Side-chain preferences of a minibinder against a Formosa SGNH/GDSL hydrolase

The target was an SGNH/GDSL hydrolase family protein from Formosa. Its binding site spanned several helices and loops, which presented a mixture of aromatic, aliphatic and charged side chains.

The target sequence, possibly a single domain of the protein, was: MEFLLRQIPNAYQIKSNYLIENKDSIQTLLVGSSHVLYGINPDFLTDKALNYGNVSQTIDIDYDIVSQYITELQALSTVVLRWSYTTPFEQLKKGDERWRLKDYAIYTTVHTETKLKYHFEMFSVKLKYNIERLYNYYILKKEIEHTNTSGWSMHMDASKLVNLETLGERIAKKHTAITDNYYTENVNILERIVKMCNKHNINVLLVTMPAYHSYVNKLDTLQLRKTIDAGVNMQQQYENCRYFNLLNDKRFDKQDFIDVDHLNATGAEKFSKLIDSLLTQ

The starting design, a 64-residue minibinder, was: MKIKLTPEEREDARRVLKDIRENKHNFSQQDLDFQLGPYAPYDLDPEDREFVRLGRGGGDEDRP

The predicted pose of the binder on its target:
């Protein structure tokens, strides 16, 4: 079972293979959560780039990726790093999504601290779910991985019935942290990424991702201010860091979103071209 | 503790989750879990709650 599960195509292995095969030519590394995974397609960037974003990937994992590869990526000039409303307040390693660490342990060379069980698909995912994955791939012959070779995923949204106008407040409330327990540590991690990049003559493009106005208008003002202020402070303190708050960018509207805070393929092309223009400044 | 849905929100959730269920074969494991995650906090109908619970990644000890 384990061997057959590991042969199923997945985004983590695609990104890992691209990185290994292109160590001498990757100029831009994109790190972040699902916002980066779905939102930035390297095919629209002038530089050779890798999207190393994944669902629920937090800044502690972004640090692990950058710190491990910064000396190996000989052409690397820029790291594009997500710094959005939730980034300062969550960590994958310590949250309810920590089971996703299996994907780094099994399919990548990224070292993260993880439990022994997360080195196996069979011990980290429900049996019924794994049986369905095997059936879909080996019996039904379904191609279910939509991530391109450079790590951008085209989200195949089966539900176009999502009401963006009513969903915003609920998602904004879900994303508003009850405590700020991770804030100081995550700002320190952000600073460590910027300093490490500076030491290697690598620029950091720090970005607050665009979102739909129904969500943005319902964000907690204190959490948002703390996030934005930390981004502005990094730009002020470090010459290699530029910060762009694109949360309210008017170029993005309803047609660019799959949900209130994720870009669809149309929005991803538009955003990628915007990122390319920022990279060439 | 689950967040209560209004009657309109419950009907919308039924419609969306039915569409996801009928098309689940077109999703990677990461994509299916991403689609279902927004519904996990809510007081869904029992059938929908079970679909969301089973369709999300992790072991039972990772997602109670």

All structures and changes in binding were computed, not measured. Each variant was made from, and compared with, the best design up to that point, termed the baseline.

Against the starting design, G55Y was predicted to bind far better. Gly55, in the binder's third helix, had made no steady target contact, whereas Tyr55 lay against target Tyr129 and Glu132 and hydrogen-bonded to the latter. Binder Leu54 also gained contact with target Lys128, although binder Phe27 lost its contact with target Ala158 and binder Gln35 its hydrogen bond to target His155. Tyrosine probably suited this surface by offering both a ring for packing and a hydroxyl for the carboxylate. This variant became the baseline.

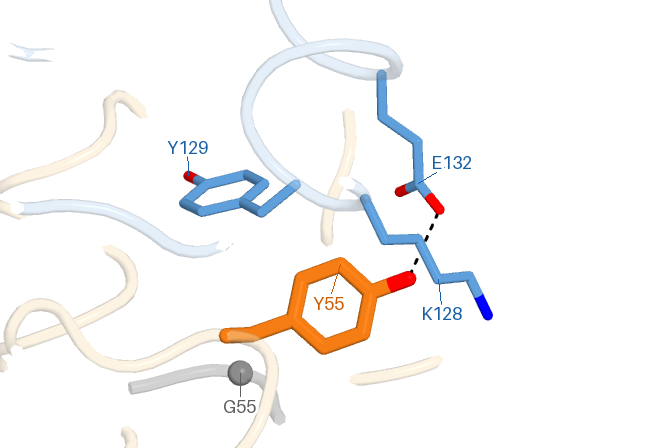
The G55Y edit, with the old residue in gray, the new side chain in orange and target Lys128, Tyr129 and Glu132 in blue. Only one of the repeated predictions is pictured each time, with dashes for its possible hydrogen bonds; the text counts only contacts that most of the models share.

The modelled outcome of G58W was a greatly destabilized complex, and the edit was dropped. Gly58, in the binder's C-terminal loop, had shared a backbone hydrogen bond with target Ser124. The variant could not be placed reliably, so its contacts were unknown, but the close backbone approach may have depended on glycine's small size or flexibility.

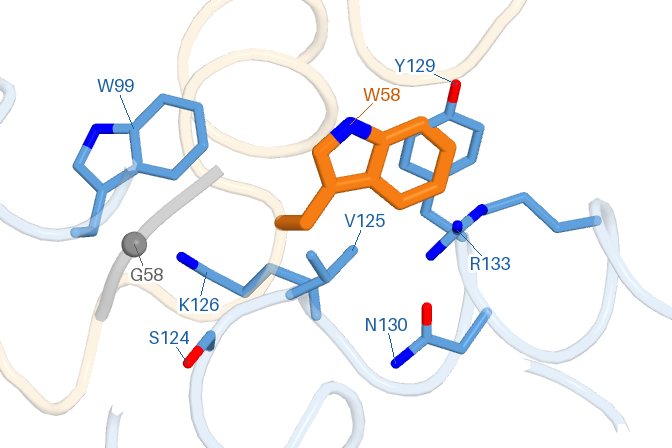
The G58W variant laid onto the earlier design's pose, near target Trp99, Ser124, Val125 and Lys126.

For L32G/D33A/R53E, predicted binding was about steady, and the baseline was retained. In the binder's second helix, Gly32 gave up the leucine's packing against target Tyr129. Binder Ala33 still touched target Trp99, but lost both the salt bridge to Arg100 and the like-charge approach to Glu97. In the third helix, Glu53 removed a positive charge near target Lys126 while scarcely touching it. Other contacts were both made and broken, so gains and losses may have cancelled.

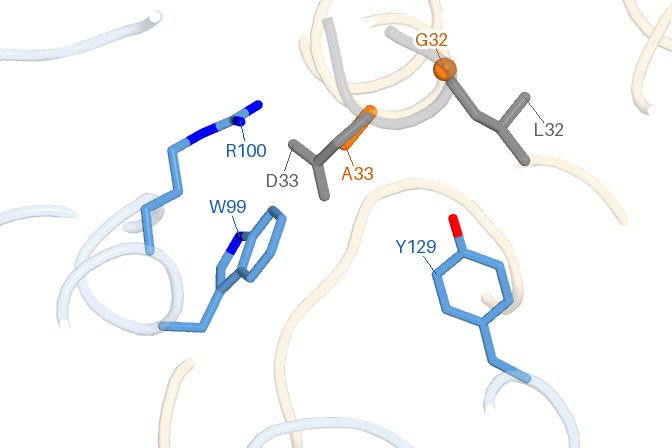
The L32G and D33A edits with target Trp99, Arg100 and Tyr129.

When Q29W was made, binding was expected to be much poorer. Gln29, in the binder's second helix, had hydrogen-bonded to target Lys102 and rested against Tyr129 and Arg133. Tryptophan contacted target Trp99, Lys102 and Tyr129 without that bond, and binder Leu54 lost contact with target Lys128. A bulky ring was apparently a poor substitute for an amide beside the lysine, and the edit was not kept.

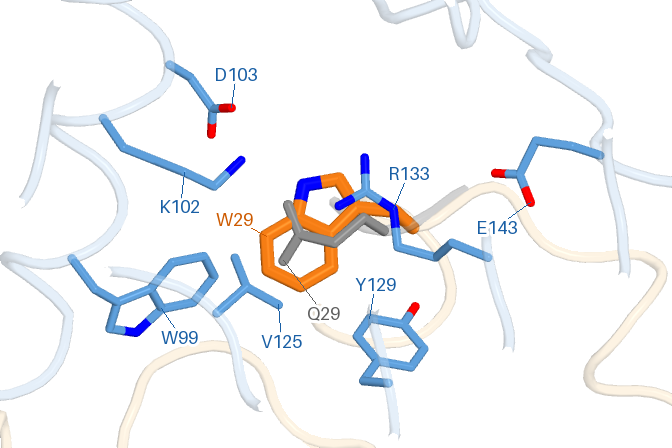
The Q29W edit among target Trp99, Lys102, Tyr129 and Arg133.

Computed assessment of Q29F suggested far poorer binding, and Gln29 stayed in the binder. Phenylalanine preserved the contacts with target Tyr129 and Arg133 and added Trp99 and Val125, but could not hydrogen-bond to Lys102. Binder Arg15 and Gly58 also lost their respective contacts with target Leu161 and Ser124. Again, nonpolar packing seemed unable to replace the polar interaction.

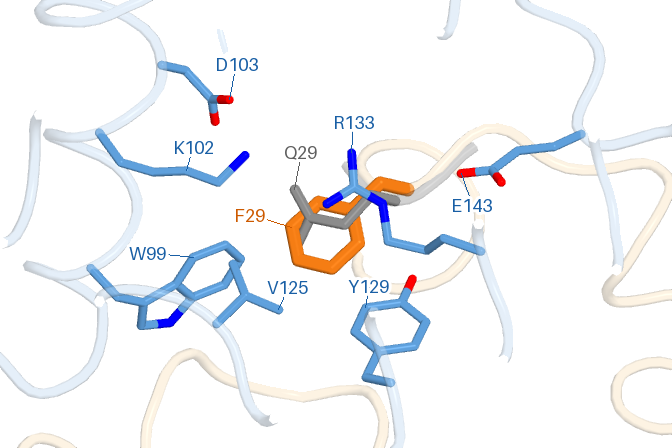
The Q29F edit with target Trp99, Lys102, Val125, Tyr129 and Arg133.

The predicted engagement of S28A/R56G/G57K with the target fell sharply, and the variant was discarded. Among these binder loop residues, Ser28 had formed a backbone hydrogen bond with target Ile144 and touched Glu145, Arg56 had formed a salt bridge with target Glu97 while lying near Arg100, and Gly57 had only grazed target Trp99 and Ser124. No dependable binding arrangement emerged, and the loss could not be assigned to any one edit.

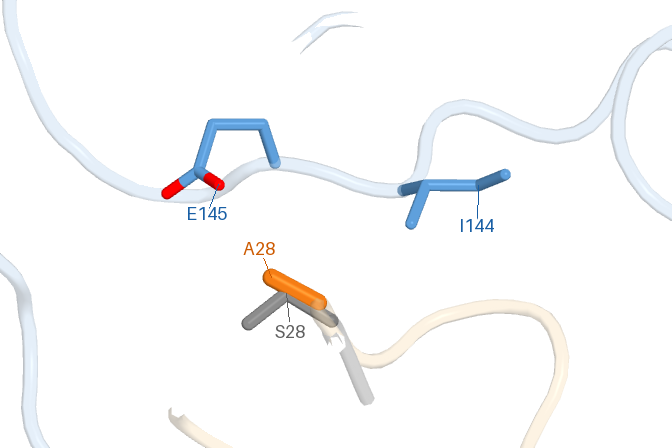
The S28A edit beside target Ile144 and Glu145.

Relative to the baseline, R15Q/F27I/D33K was computed to bind far worse and was set aside. Binder Arg15, in the first helix, had contacted target Leu161, and binder Phe27, in the following loop, had contacted target Met156. The variant's position on the target was uncertain. Because alanine at binder position 33 had been tolerated in another combination, placing a positive charge near target Arg100 was a more plausible cause than simply losing the salt bridge, though the other edits could equally have been responsible.

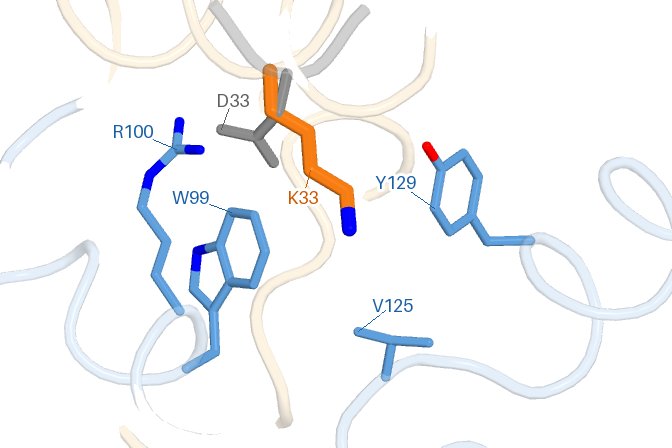
The D33K edit with target Trp99, Arg100, Val125 and Tyr129.

The predicted effect of S28L was to destabilize the complex severely, leaving the baseline unchanged. Binder Ser28 had lain along target Ile144 and Glu145, whereas the leucine variant gave no trustworthy model of the complex. Both variants lacking this serine had thus fared badly, suggesting that a small polar residue supported the backbone pairing, although only the leucine edit was tested alone.

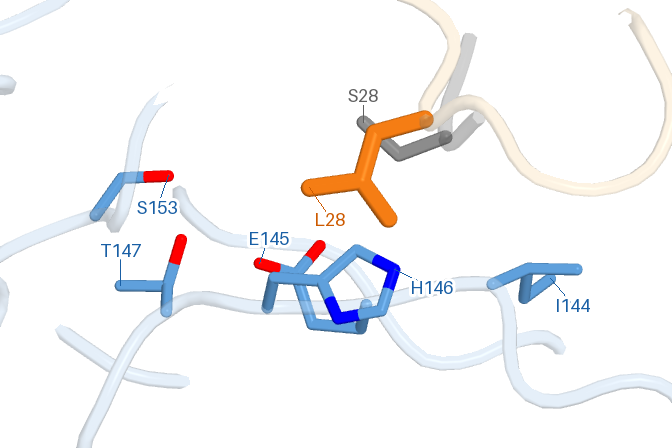
The S28L edit near target Ile144, Glu145 and His146.

For H25F/Q29Y/D62W, computed binding was much lower, and none of the edits was retained. Binder His25, in the first helix, had rested on target Lys142. Asp62, in the binder's tail, had touched target Trp99, formed a salt bridge with Lys117 and hydrogen-bonded to Tyr118. The new contacts could not be established. The result agreed with the other aromatic replacements of binder Gln29, but did not isolate that edit.

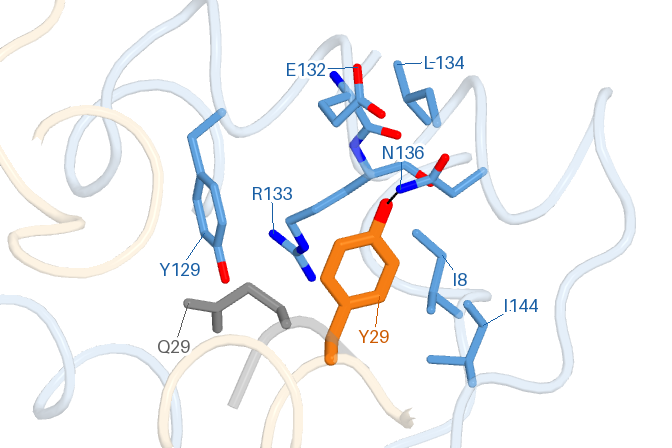
The Q29Y edit with target Tyr129, Glu132, Arg133 and Asn136.

With F34Y, binding was expected to be far poorer, so the phenylalanine was kept. Phe34, in the binder's second helix, had nestled among target Ser34, Tyr38, Val55, His155 and His262. Tyrosine gained hydrogen bonds to target Asp259 and His262 but lost contact with Ser34 and Val55. The hydroxyl may have displaced the ring or been costly to remove from water, which would explain why added hydrogen bonds brought no benefit.

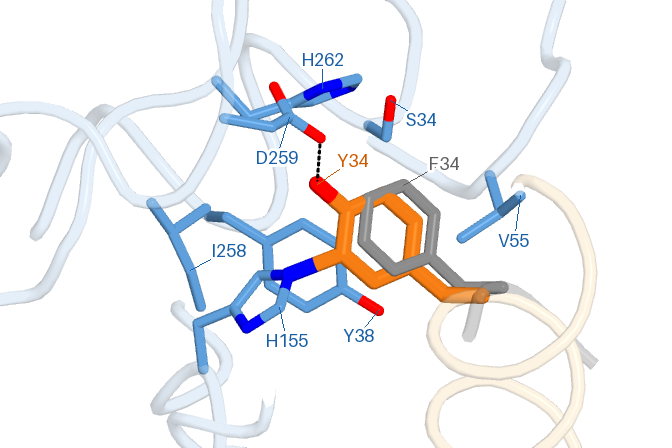
The F34Y edit among target Ser34, Tyr38, Val55, His155, Asp259 and His262.

Modelling G57L pointed to much poorer binding, and it was rejected. Where the binder's loop glycine had hardly met the target, leucine packed against target Trp99 and Tyr129. However, the backbone hydrogen bond between binder Gly58 and target Ser124 disappeared. The larger residue may have distorted the loop, although that bond had also been lost in L32G/D33A/R53E without a net penalty and was probably not the whole explanation.

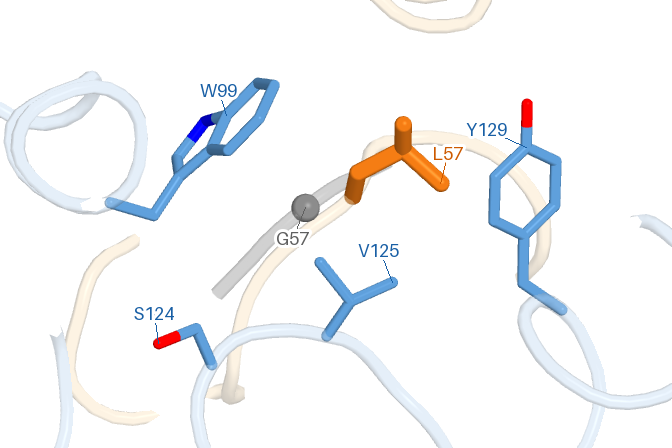
The G57L edit with target Trp99, Ser124, Val125 and Tyr129.

The D19W variant's engagement with the target was predicted to strengthen, and it became the baseline. Asp19, in the binder's first helix, had touched only target Leu161, while tryptophan spread across Met156, Ala158 and Leu161. Binder Asn23 also reached target Met156, and binder Gln35 regained its hydrogen bond to target His155. A broad indole ring presumably covered this nonpolar patch better than a short, charged side chain.

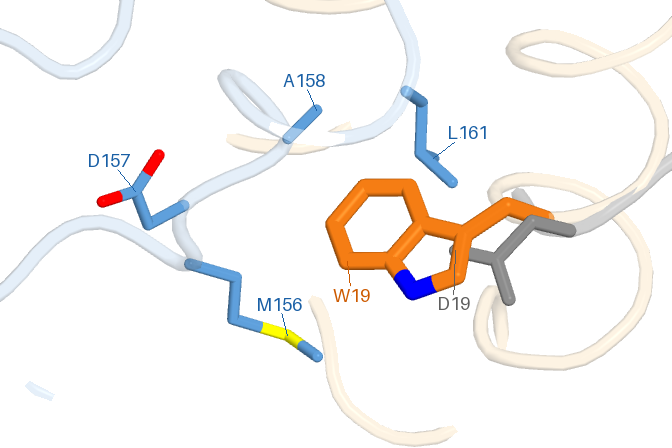
The D19W edit beside target Met156, Asp157, Ala158 and Leu161.

Compared with this baseline, P38K was roughly equivalent in predicted binding and was not adopted. Pro38, in the binder's second helix, had made only marginal contact with target Lys174. Lysine formed a salt bridge with target Asp259, while binder Tyr42 gained a hydrogen bond to target Arg170 and binder Asp33 lost packing against target Arg100. The cost of desolvating and ordering the lysine may have offset the new charge pair.

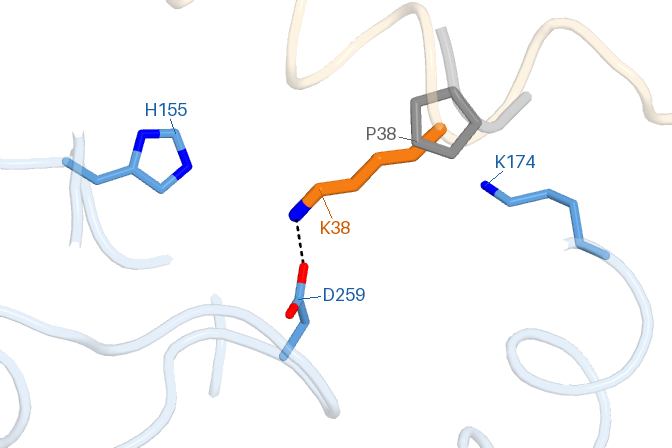
The P38K edit with target His155, Lys174 and Asp259.

The computed outcome of D12E/F27Y/P38K was a more stable complex, and all three edits were carried forward. In the binder's first helix, Asp12 had only brushed target Leu161 and Asn163, whereas the longer Glu12 packed against Val162. Binder Tyr27 kept the phenylalanine's contact with target Met156 and added His146, and binder Lys38 again paired with target Asp259. Binder Ile20 and Gln35 gained contact with target Met156 as Asn23 lost it, and Gln35 gave up its bond to target His155. Since P38K alone had been neutral, the gain probably involved Glu12 or Tyr27, but neither was isolated.

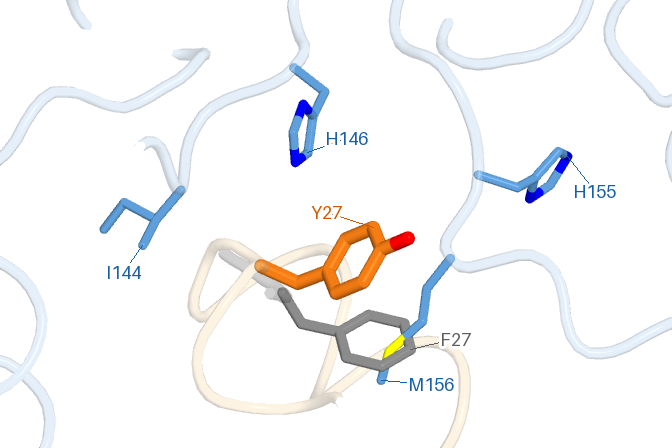
The F27Y edit with target Ile144, His146, His155 and Met156.

The best design overall therefore carried D12E/D19W/F27Y/P38K/G55Y. It was predicted to bind far better than the start, and its interface was modelled with confidence.

Its sequence was: MKIKLTPEEREEARRVLKWIRENKHNYSQQDLDFQLGKYAPYDLDPEDREFVRLYRGGGDEDRP

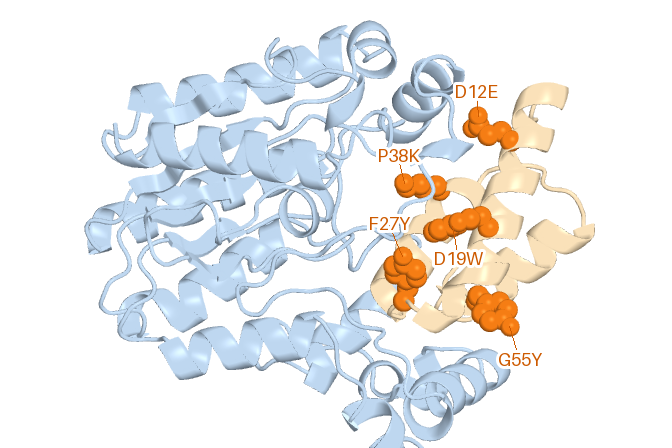
The whole final complex, with the target in pale blue, the binder in pale orange and the side chains that differ from the start as orange spheres.

Taken together, the predictions favored aromatic side chains at particular binder positions: tyrosine at 55 against target Tyr129 and Glu132, tryptophan at 19 over target Met156, Ala158 and Leu161, and phenylalanine rather than tyrosine at 34 among target Tyr38, Val55 and His262. Binder Glu12, Tyr27 and Lys38 were favored as a group. Elsewhere the preference was for polar or small residues, namely glutamine at 29 to bond with target Lys102, serine at 28 beside target Ile144, and glycines at 57 and 58 near target Ser124. The predictions argued against aromatic rings at binder position 29 and bulky side chains at 28, 57 and 58, even where these offered additional contact with the target.